Engineering a nanobody against a nucleotidyltransferase domain protein

The starting design was a 120-residue nanobody (VHH) for which modelling found no reliable way of sitting on its target, a polymerase beta nucleotidyltransferase domain-containing protein from Roseobacteraceae. All structures and verdicts on binding here were computed, not measured.

Target sequence: MTRFEVLLEQRRQLHLKAAMAAWQTIHAQLASKGIEHELFGSLAKGDFREHSDIDLMILGKLTWEERAMVRRIAEDTASNAQVALDLFFAEDFNEKKILALLEH

Starting nanobody: QVQLQESGGGLVQPGGSLRLSCAASGSISRLNVWGWYRQTPGNQRELVATILFVGLTIYADSLKGRFTISRENAENTVYLQMNSLKPEDTAIYYCKYVRIRSPGSGESYWGQGTQVTVSS

Computed backbone of the complex, before any changes:
């Protein structure tokens, strides 16, 4: 492994550690507030790359206050860690969105 | 990568029933959409039934009440129960699996298809 390849691998590992720490922080805070959620995508599968996102699904029905709180917790944590976040709410899925997914 | 394995097609008399199965393996996600489609020669595939990971189902209007989509949570498998089959249901039936990436997009995978023939 070249010196360049070693440096690239070190950078990948640092980004992974930042993403995992951000996820763990988000998870602990959402769990403490009783917000059901699930990690998915590359981080959940262990296929994380330097530019991979945290993909997070929020389950159940939420009040507008709970949605705002979830966004603040997740987005601020990810921003502070310089990790990209994709945040989804299960209650937002409907027939139109299902059909759009199936077109591809 | 996701691999789909379809089964359960065959020849059946009018009025009969078949149950199609589609099992997914590989890079599976709990955030998914399953669909059953069918196709006759010279025509586009048409959606038969779909089920979202939260259990919401959609059926083609003409098939309502005769076909039921369901899934087995623990086995990453979707089923299509087809009752009161008619000759016009004769087609190749395809399973589609979508791994959701965002509310309007995902990664789609298709099965190879299974033939259903409804004939006297």
């Amino acid at each position: 492994m070249t010196r360049f390849e070693v440096l690239l691998e070190q950078r990948r590992q640092l980004h992974l550690k930042a993403a995992m720490a951000a996820w763990q922080t988000i998870h602990a805070q959402l769990a403490s507030k009783g917000i059901e959620h699930e990690l998915f995508g590359s981080l959940a599968k262990g296929d994380f790359r330097e530019h991979s996102d945290i993909d997070l699904m929020i389950l159940g029905k939420l009040t507008w206050e709970e949605r705002a709180m979830v966004r603040r917790i997740a987005e601020d944590t990810a921003s502070n860690a310089q990790v990209a976040l994709d945040l989804f709410f299960a209650e937002d899925f409907n027939e139109k969105k299902i059909l759009a997914l199936l077109e591809h | 990568q996701v691999q789909l394995q379809e089964s359960g097609g065959g020849l059946v008399q009018p009025g009969g029933s078949l149950r199609l199965s589609c099992a997914a393996s590989g890079s599976i996600s709990r955030l998914n959409v399953w669909g059953w489609y069918r196709q006759t020669p010279g025509n586009q595939r048409e959606l038969v039934a779909t089920i979202l990971f939260v259990g919401l189902t959609i059926y083609a209007d003409s098939l309502k009440g005769r076909f039921t989509i369901s899934r087995e949570n623990a086995e990453n498998t979707v089923y299509l129960q087809m009752n009161s089959l008619k000759p016009e249901d004769t087609a190749i039936y395809y399973c589609k699996y979508v791994r959701i990436r965002s509310p309007g997009s995902g990664e789609s995978y298709w099965g190879q298809g299974t033939q259903v023939t409804v004939s006297s």

Residues are numbered sequentially along each chain, not by an antibody scheme. Every swap was made in the nanobody, and each mutant was built on and compared with the template, meaning the best design up to that point.

1. With F53Y+S108T, the binder was predicted to grip the target worse. The swaps added a hydroxyl in CDR2 and a methyl group in CDR3. Neither mutant nor template had a dependable pose, so contacts could not explain the difference, and the starting design was kept.

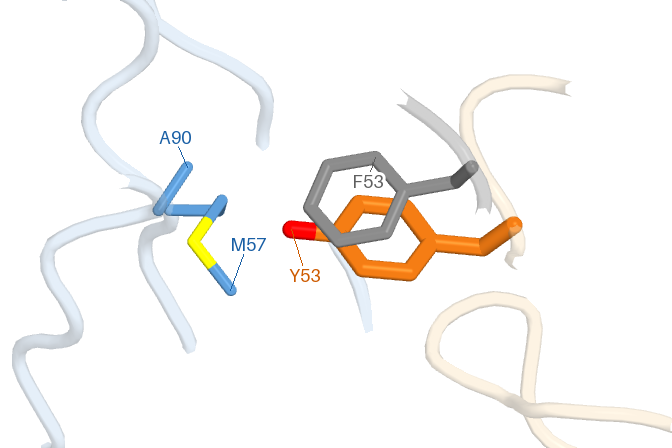
The F53Y swap with target Met57 and Ala90, showing the old side chain in gray, the new one in orange and target residues in blue. The close-ups each come from a single predicted structure, whose polar contacts are dashed; some don't hold up in repeat predictions, and the text doesn't count them.

2. For T50H+P103S, predicted binding deteriorated relative to the template. An imidazole ring entered CDR2, and a flexible serine replaced a rigid proline in CDR3. The placement remained uncertain, leaving no structural explanation, and both swaps were dropped.

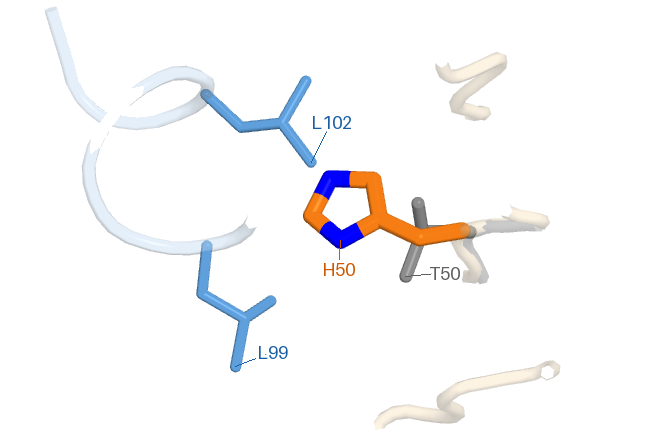
T50H with target Leu99 and Leu102, the old binder overlaid on the new pose.

3. Once P103Y was introduced, the binder was expected to bind more tightly. A well-defined pose emerged, with the new CDR3 tyrosine lying against target Phe88, Asp92 and Phe93 and hydrogen bonding to the backbone of target Phe89. Tyrosine offers both an aromatic face and a hydroxyl, which probably suited this partly aromatic, partly polar patch. This single-swap mutant became the template.

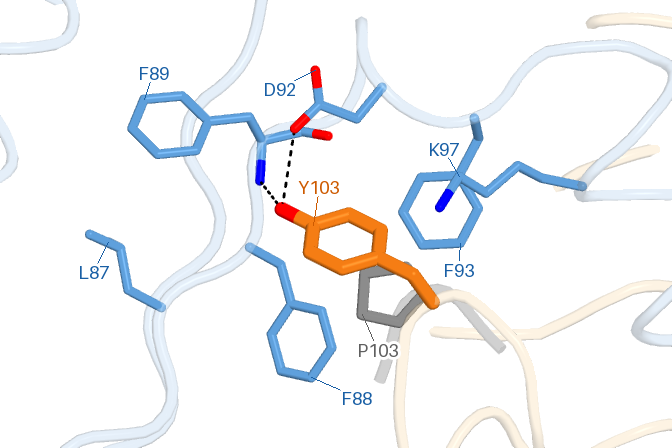
P103Y with target Leu87, Phe88, Phe89, Asp92, Phe93 and Lys97.

4. When I58N+K96W was set against the template, its computed binding was far inferior, and it was discarded. Ile58 in CDR2 had rested on target Glu95, Ile98 and Leu99, while Lys96 in CDR3 had touched target Leu102 and hydrogen bonded to its backbone. The mutant had no reliable pose. Either a polar amide on a largely greasy helix or the loss of the lysine's bond could have been responsible.

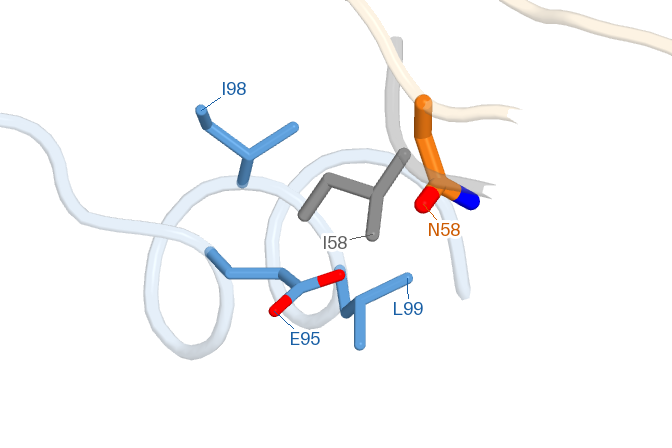
I58N with target Glu95, Ile98 and Leu99.

5. The effect of R30W+V33I+G104D was to boost predicted binding. In CDR1, Arg30 gave up a salt bridge to target Glu38, but tryptophan spread across that residue, Phe40 and Met57. The binder's Ile33 kept valine's contacts with target Leu101 and Leu102 and also reached Ile98. In CDR3, Gly104 had only grazed target Ala100 and Leu101, whereas aspartate formed a salt bridge with target Lys97. Wider nonpolar contact and the new charge pair may both have helped, though no swap was tested alone. All three were carried forward.

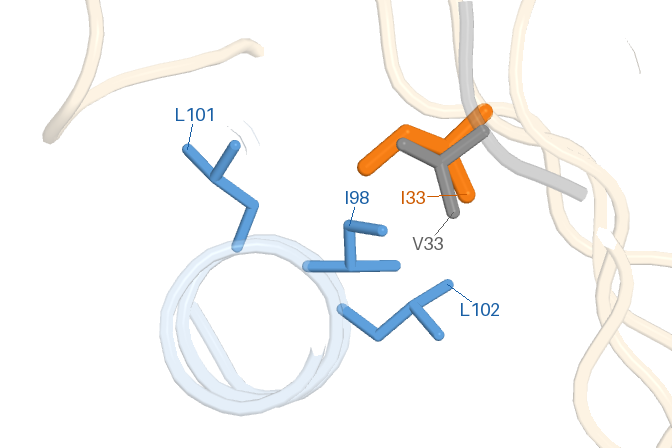
V33I with target Ile98, Leu101 and Leu102.

6. Carrying L56M+S108L, the modelled complex appeared about as stable as the template's. In CDR2, Leu56 had brushed target Phe93 and Ile98, and methionine settled against Ile98. In CDR3, Ser108 had skimmed target Leu101 and His104, and leucine leaned on His104. These closer contacts brought no clear benefit, perhaps because they were peripheral, so the template stood.

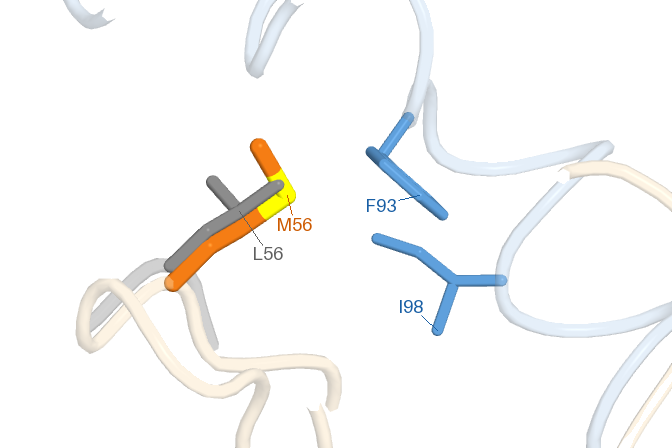
L56M with target Phe93 and Ile98.

7. With F53Y+I100Y+D104E, the predicted grip was much worse. In the template, Phe53 lay against target Met57 and Phe93, Ile100 in CDR3 against target Phe93 and Leu101, and Asp104 paired with target Lys97. No trustworthy pose survived. Glutamate preserved the charge, so suspicion fell more on the tyrosines, which brought hydroxyls and extra bulk to nonpolar sites, although the longer acid could also have mattered. The mutant was set aside.

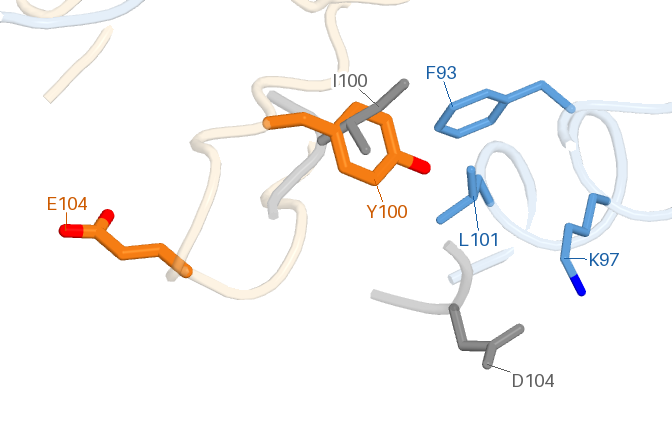
I100Y and D104E with target Phe93, Lys97 and Leu101, the mutant overlaid on the earlier design's pose.

8. For I58H+K96N, computed binding deteriorated sharply, and the template was retained. The binder again lacked a definite placement after losing Ile58, which covered target Glu95, Ile98 and Leu99, and Lys96, which bonded to the target's Leu102 backbone. Histidine is more polar than isoleucine, and asparagine has less reach than lysine. As in mutant 4, the two effects could not be separated.

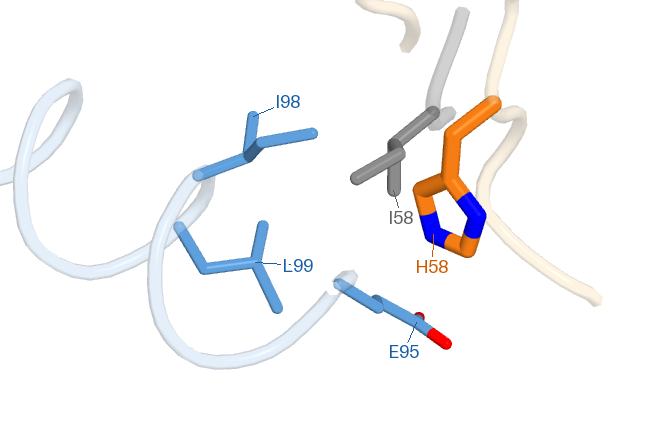
I58H with target Glu95, Ile98 and Leu99.

9. Once V54T+I58M was in place, the model had the binder holding the target more tightly. Met58 covered the same target residues as isoleucine, Glu95, Ile98 and Leu99, and its flexible nonpolar chain may have fitted them better. Position 54 in CDR2 stayed marginal: valine had grazed target Leu59 and Ala90, and threonine grazed only Ala90. Elsewhere, the binder's Leu31 traded target Phe88 for Met57, its Phe53 gained target Ala90, and its Ser102 met target Phe88. The benefit may therefore have come from a small resettling of the loops. Both swaps entered the template.

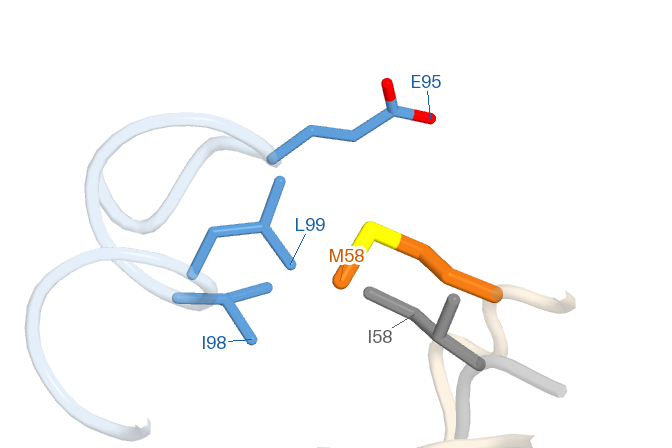
I58M with target Glu95, Ile98 and Leu99.

10. Compared with the template, L52M+R101L was indistinguishable in predicted binding and was not adopted. Methionine at CDR2 position 52 sat on target Phe93 and Ile98 just as leucine had, suggesting that either nonpolar chain would serve. At CDR3 position 101, arginine and leucine alike made only glancing contact with target Phe40 and Phe88, so the charge seemed dispensable.

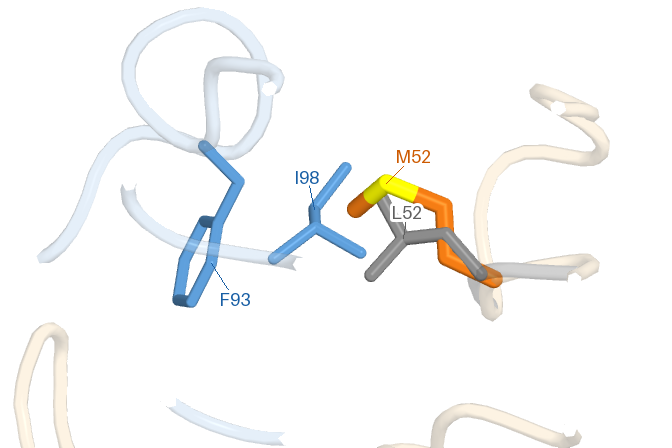
L52M with target Phe93 and Ile98.

11. The result of I33L+Y103V was reduced binding in the model. Leu33 retained isoleucine's contacts with target Ile98, Leu101 and Leu102. Val103 still touched target Asp92 and Phe93, but lost tyrosine's packing against Phe88 and Lys97 and its hydrogen bonds to Asp92 and the Phe89 backbone. The binder's Leu31 also moved from target Met57 back to Phe88, while its Phe53 and Lys96 lost packing on target Ala90 and Leu102, respectively. The missing tyrosine was the likelier cause, and the template was unchanged.

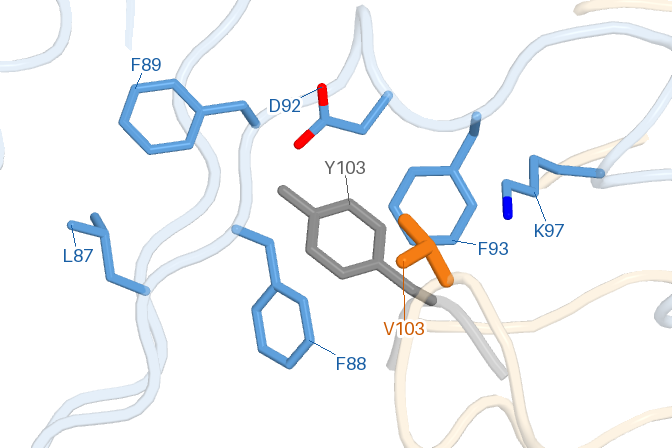
Y103V with target Leu87, Phe88, Phe89, Asp92, Phe93 and Lys97.

12. Carrying I33F+T50V+V98T, the predicted complex appeared far less stable. Phe33 touched target Leu101 and Leu102 but no longer Ile98. Val50 met target Leu102 as threonine had, whereas Thr98 in CDR3 lost valine's hold on that leucine and found no steady partner. The binder's Lys96 also stopped packing there, and its Ser108 lost a hydrogen bond to the backbone of target His104. A bulky ring and a new hydroxyl plausibly disturbed the aliphatic fit around this helix. None of the swaps was kept.

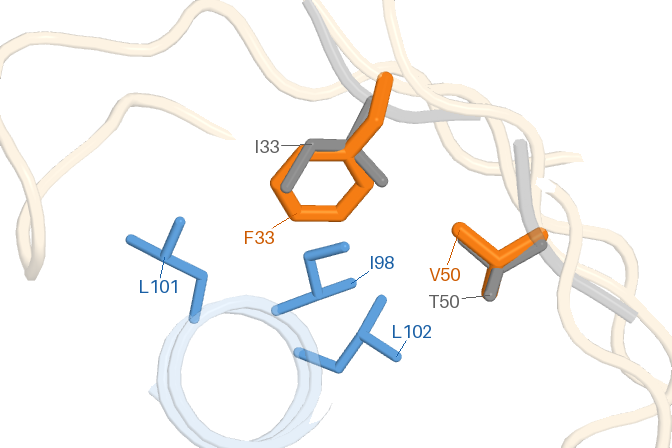
I33F and T50V with target Ile98, Leu101 and Leu102.

13. With F53S+I100Q, the binder was expected to grip the target far worse. Phe53 had covered target Met57, Ala90 and Phe93, and Ile100 had pressed on that same Phe93. Small, polar serine and amide-bearing glutamine presumably made poor partners for this hydrophobic surface. The pose became uncertain, and the mutant was abandoned.

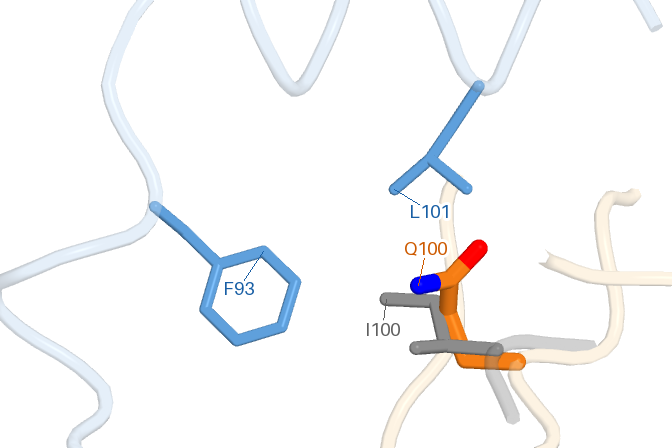
I100Q with target Phe93 and Leu101, the mutant overlaid on the earlier design's pose.

14. For M58S+R101Y+Y103P, predicted binding fell steeply, so the template stayed. Ser58 made no lasting contact where methionine had covered target Glu95, Ile98 and Leu99. Pro103 kept only target Asp92 and Phe93, without tyrosine's hydrogen bonds. Tyr101, like arginine, scarcely reached target Phe88. The binder's Leu52 and Leu56 picked up target Leu99 and Glu95, respectively, but its Ile33, Leu52 and Phe53 lost target Leu101, Phe93 and Met57. Stripping two anchors at once probably let the interface slip.

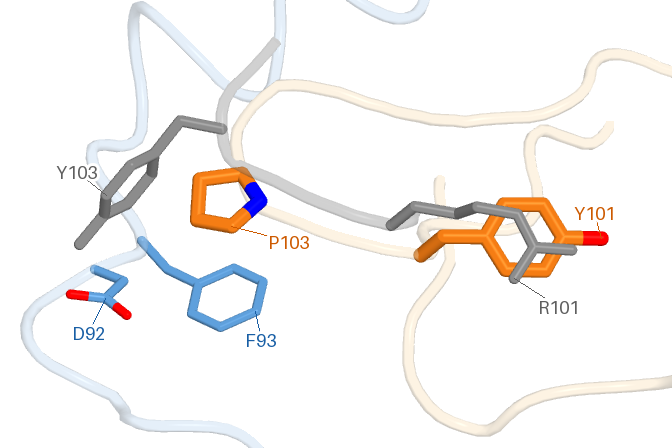
Y103P and R101Y with target Asp92 and Phe93, the old binder overlaid on the new pose.

15. Once I100H+S105F was introduced, computed binding became much looser, and the mutant was rejected. Ile100 had rested on target Phe93, while Ser105 in CDR3 had only brushed target Leu101. No dependable pose remained. Histidine's polarity may have been unwelcome, consistent with the tyrosine and glutamine tried at position 100, but crowding by Phe105 could not be excluded.

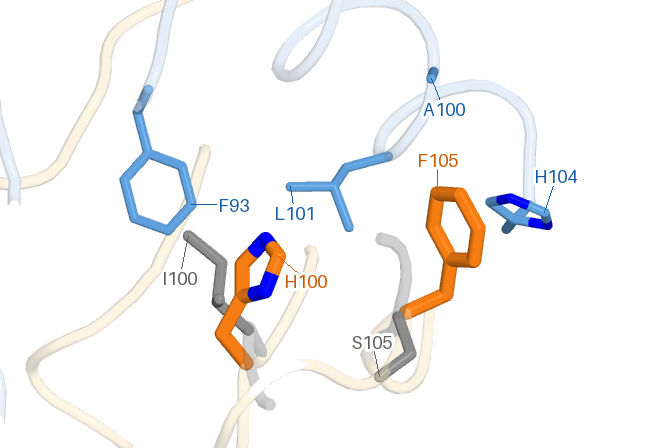
I100H and S105F with target Phe93, Ala100, Leu101 and His104, the mutant overlaid on the earlier design's pose.

16. Set against the template, R101Y+S102N was predicted to bind about equally well and was not taken forward. Tyr101 only skirted target Phe40, where arginine had skirted Phe40 and Phe88, and Asn102 took over serine's contact with target Phe88. This stretch of CDR3 seemed tolerant, which also made R101Y an unlikely cause of the decline in mutant 14.

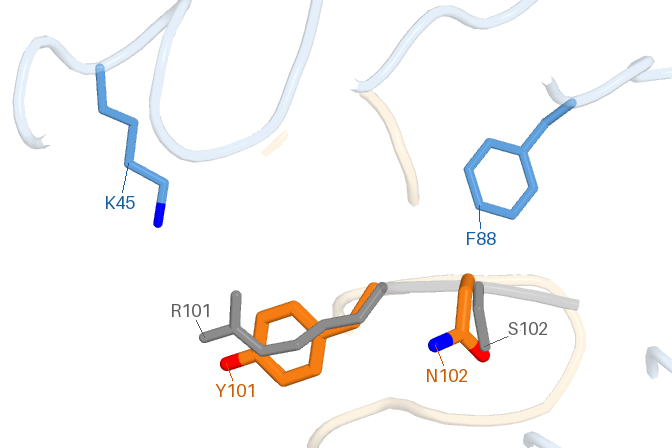
S102N and R101Y with target Lys45 and Phe88.

17. The effect of L31I+F53E+I100H was a large reduction in predicted binding, with no reliable pose. Leu31 in CDR1 had lain on target Phe40 and Met57, and isoleucine was a conservative replacement. The harsher changes put a carboxylate where Phe53 had met target Met57, Ala90 and Phe93, and a polar ring where Ile100 had met Phe93. The cost of burying such groups was a likely reason, and the template was kept.

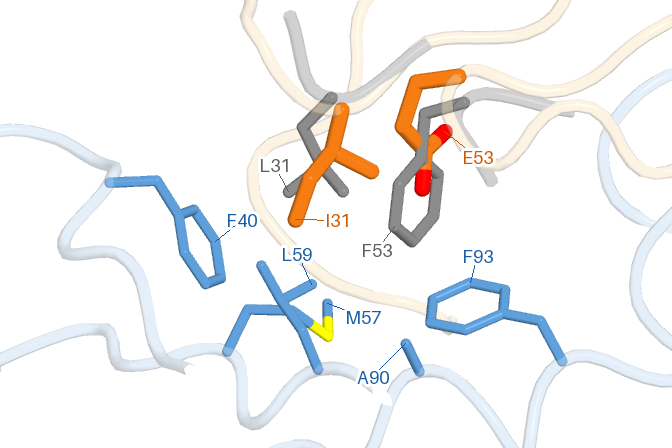
F53E and L31I with target Phe40, Met57, Leu59, Ala90 and Phe93, the mutant overlaid on the earlier design's pose.

18. Carrying L31V+S108N, the modelled complex appeared more stable than the template's. Val31 maintained leucine's contacts with target Phe40 and Met57, and the neighboring Trp30 gained a hydrogen bond to the backbone of target Leu39. Asn108 lay against target His104 but lacked serine's bond to its backbone. The smaller valine may have let CDR1 settle closer, although neither swap was isolated. Both were retained.

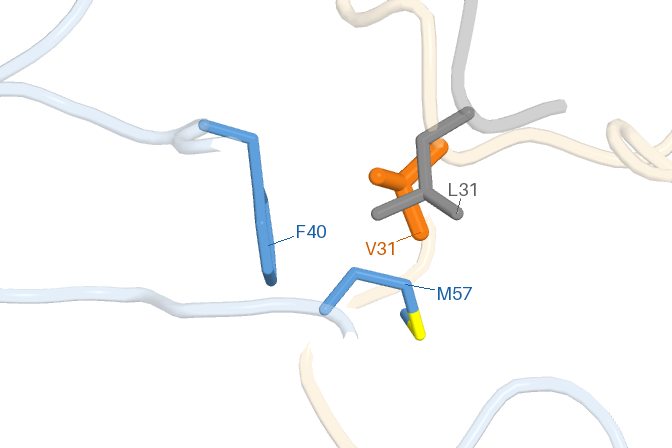
L31V with target Phe40 and Met57.

Mutant 18 was the best design overall. It differed from the start by R30W+L31V+V33I+V54T+I58M+P103Y+G104D+S108N, had a confidently modelled interface, and was predicted to bind far better.

Final nanobody: QVQLQESGGGLVQPGGSLRLSCAASGSISWVNIWGWYRQTPGNQRELVATILFTGLTMYADSLKGRFTISRENAENTVYLQMNSLKPEDTAIYYCKYVRIRSYDSGENYWGQGTQVTVSS

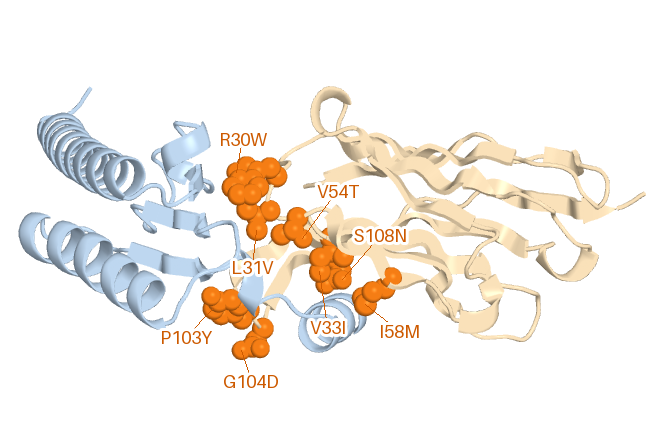
The whole final complex, with the target in pale blue, the binder in pale orange and side chains that differ from the start as orange spheres.

Against this target, the predictions favored broad hydrophobic coverage secured by a few polar bonds. The clearest requirement was tyrosine at binder position 103, the only swap tested alone, which packed among target Phe88, Asp92, Phe93 and Lys97 and hydrogen bonded to Asp92 and the Phe89 backbone. The target's strand surface around Phe40 and Met57 was well served by the binder's large Trp30 and small Val31. Target Phe93 was best met by the binder's Phe53 and Ile100, with leucine or methionine at 52. The target's helical face of Ile98, Leu99, Leu101 and Leu102 favored aliphatic partners, namely the binder's Ile33, Met58 and Val98. Binder Asp104 paired with target Lys97, and binder Lys96 bonded to the target's Leu102 backbone.

The predictions argued against polar or charged replacements at binder positions 53, 58, 98 and 100, a bulky ring at 33, and removal of Tyr103 or Lys96, although these changes were always tested in combination. Positions 56, 101, 102 and 108 appeared more forgiving, and added hydrophobicity at 56, 101 or 108 brought no evident predicted gain.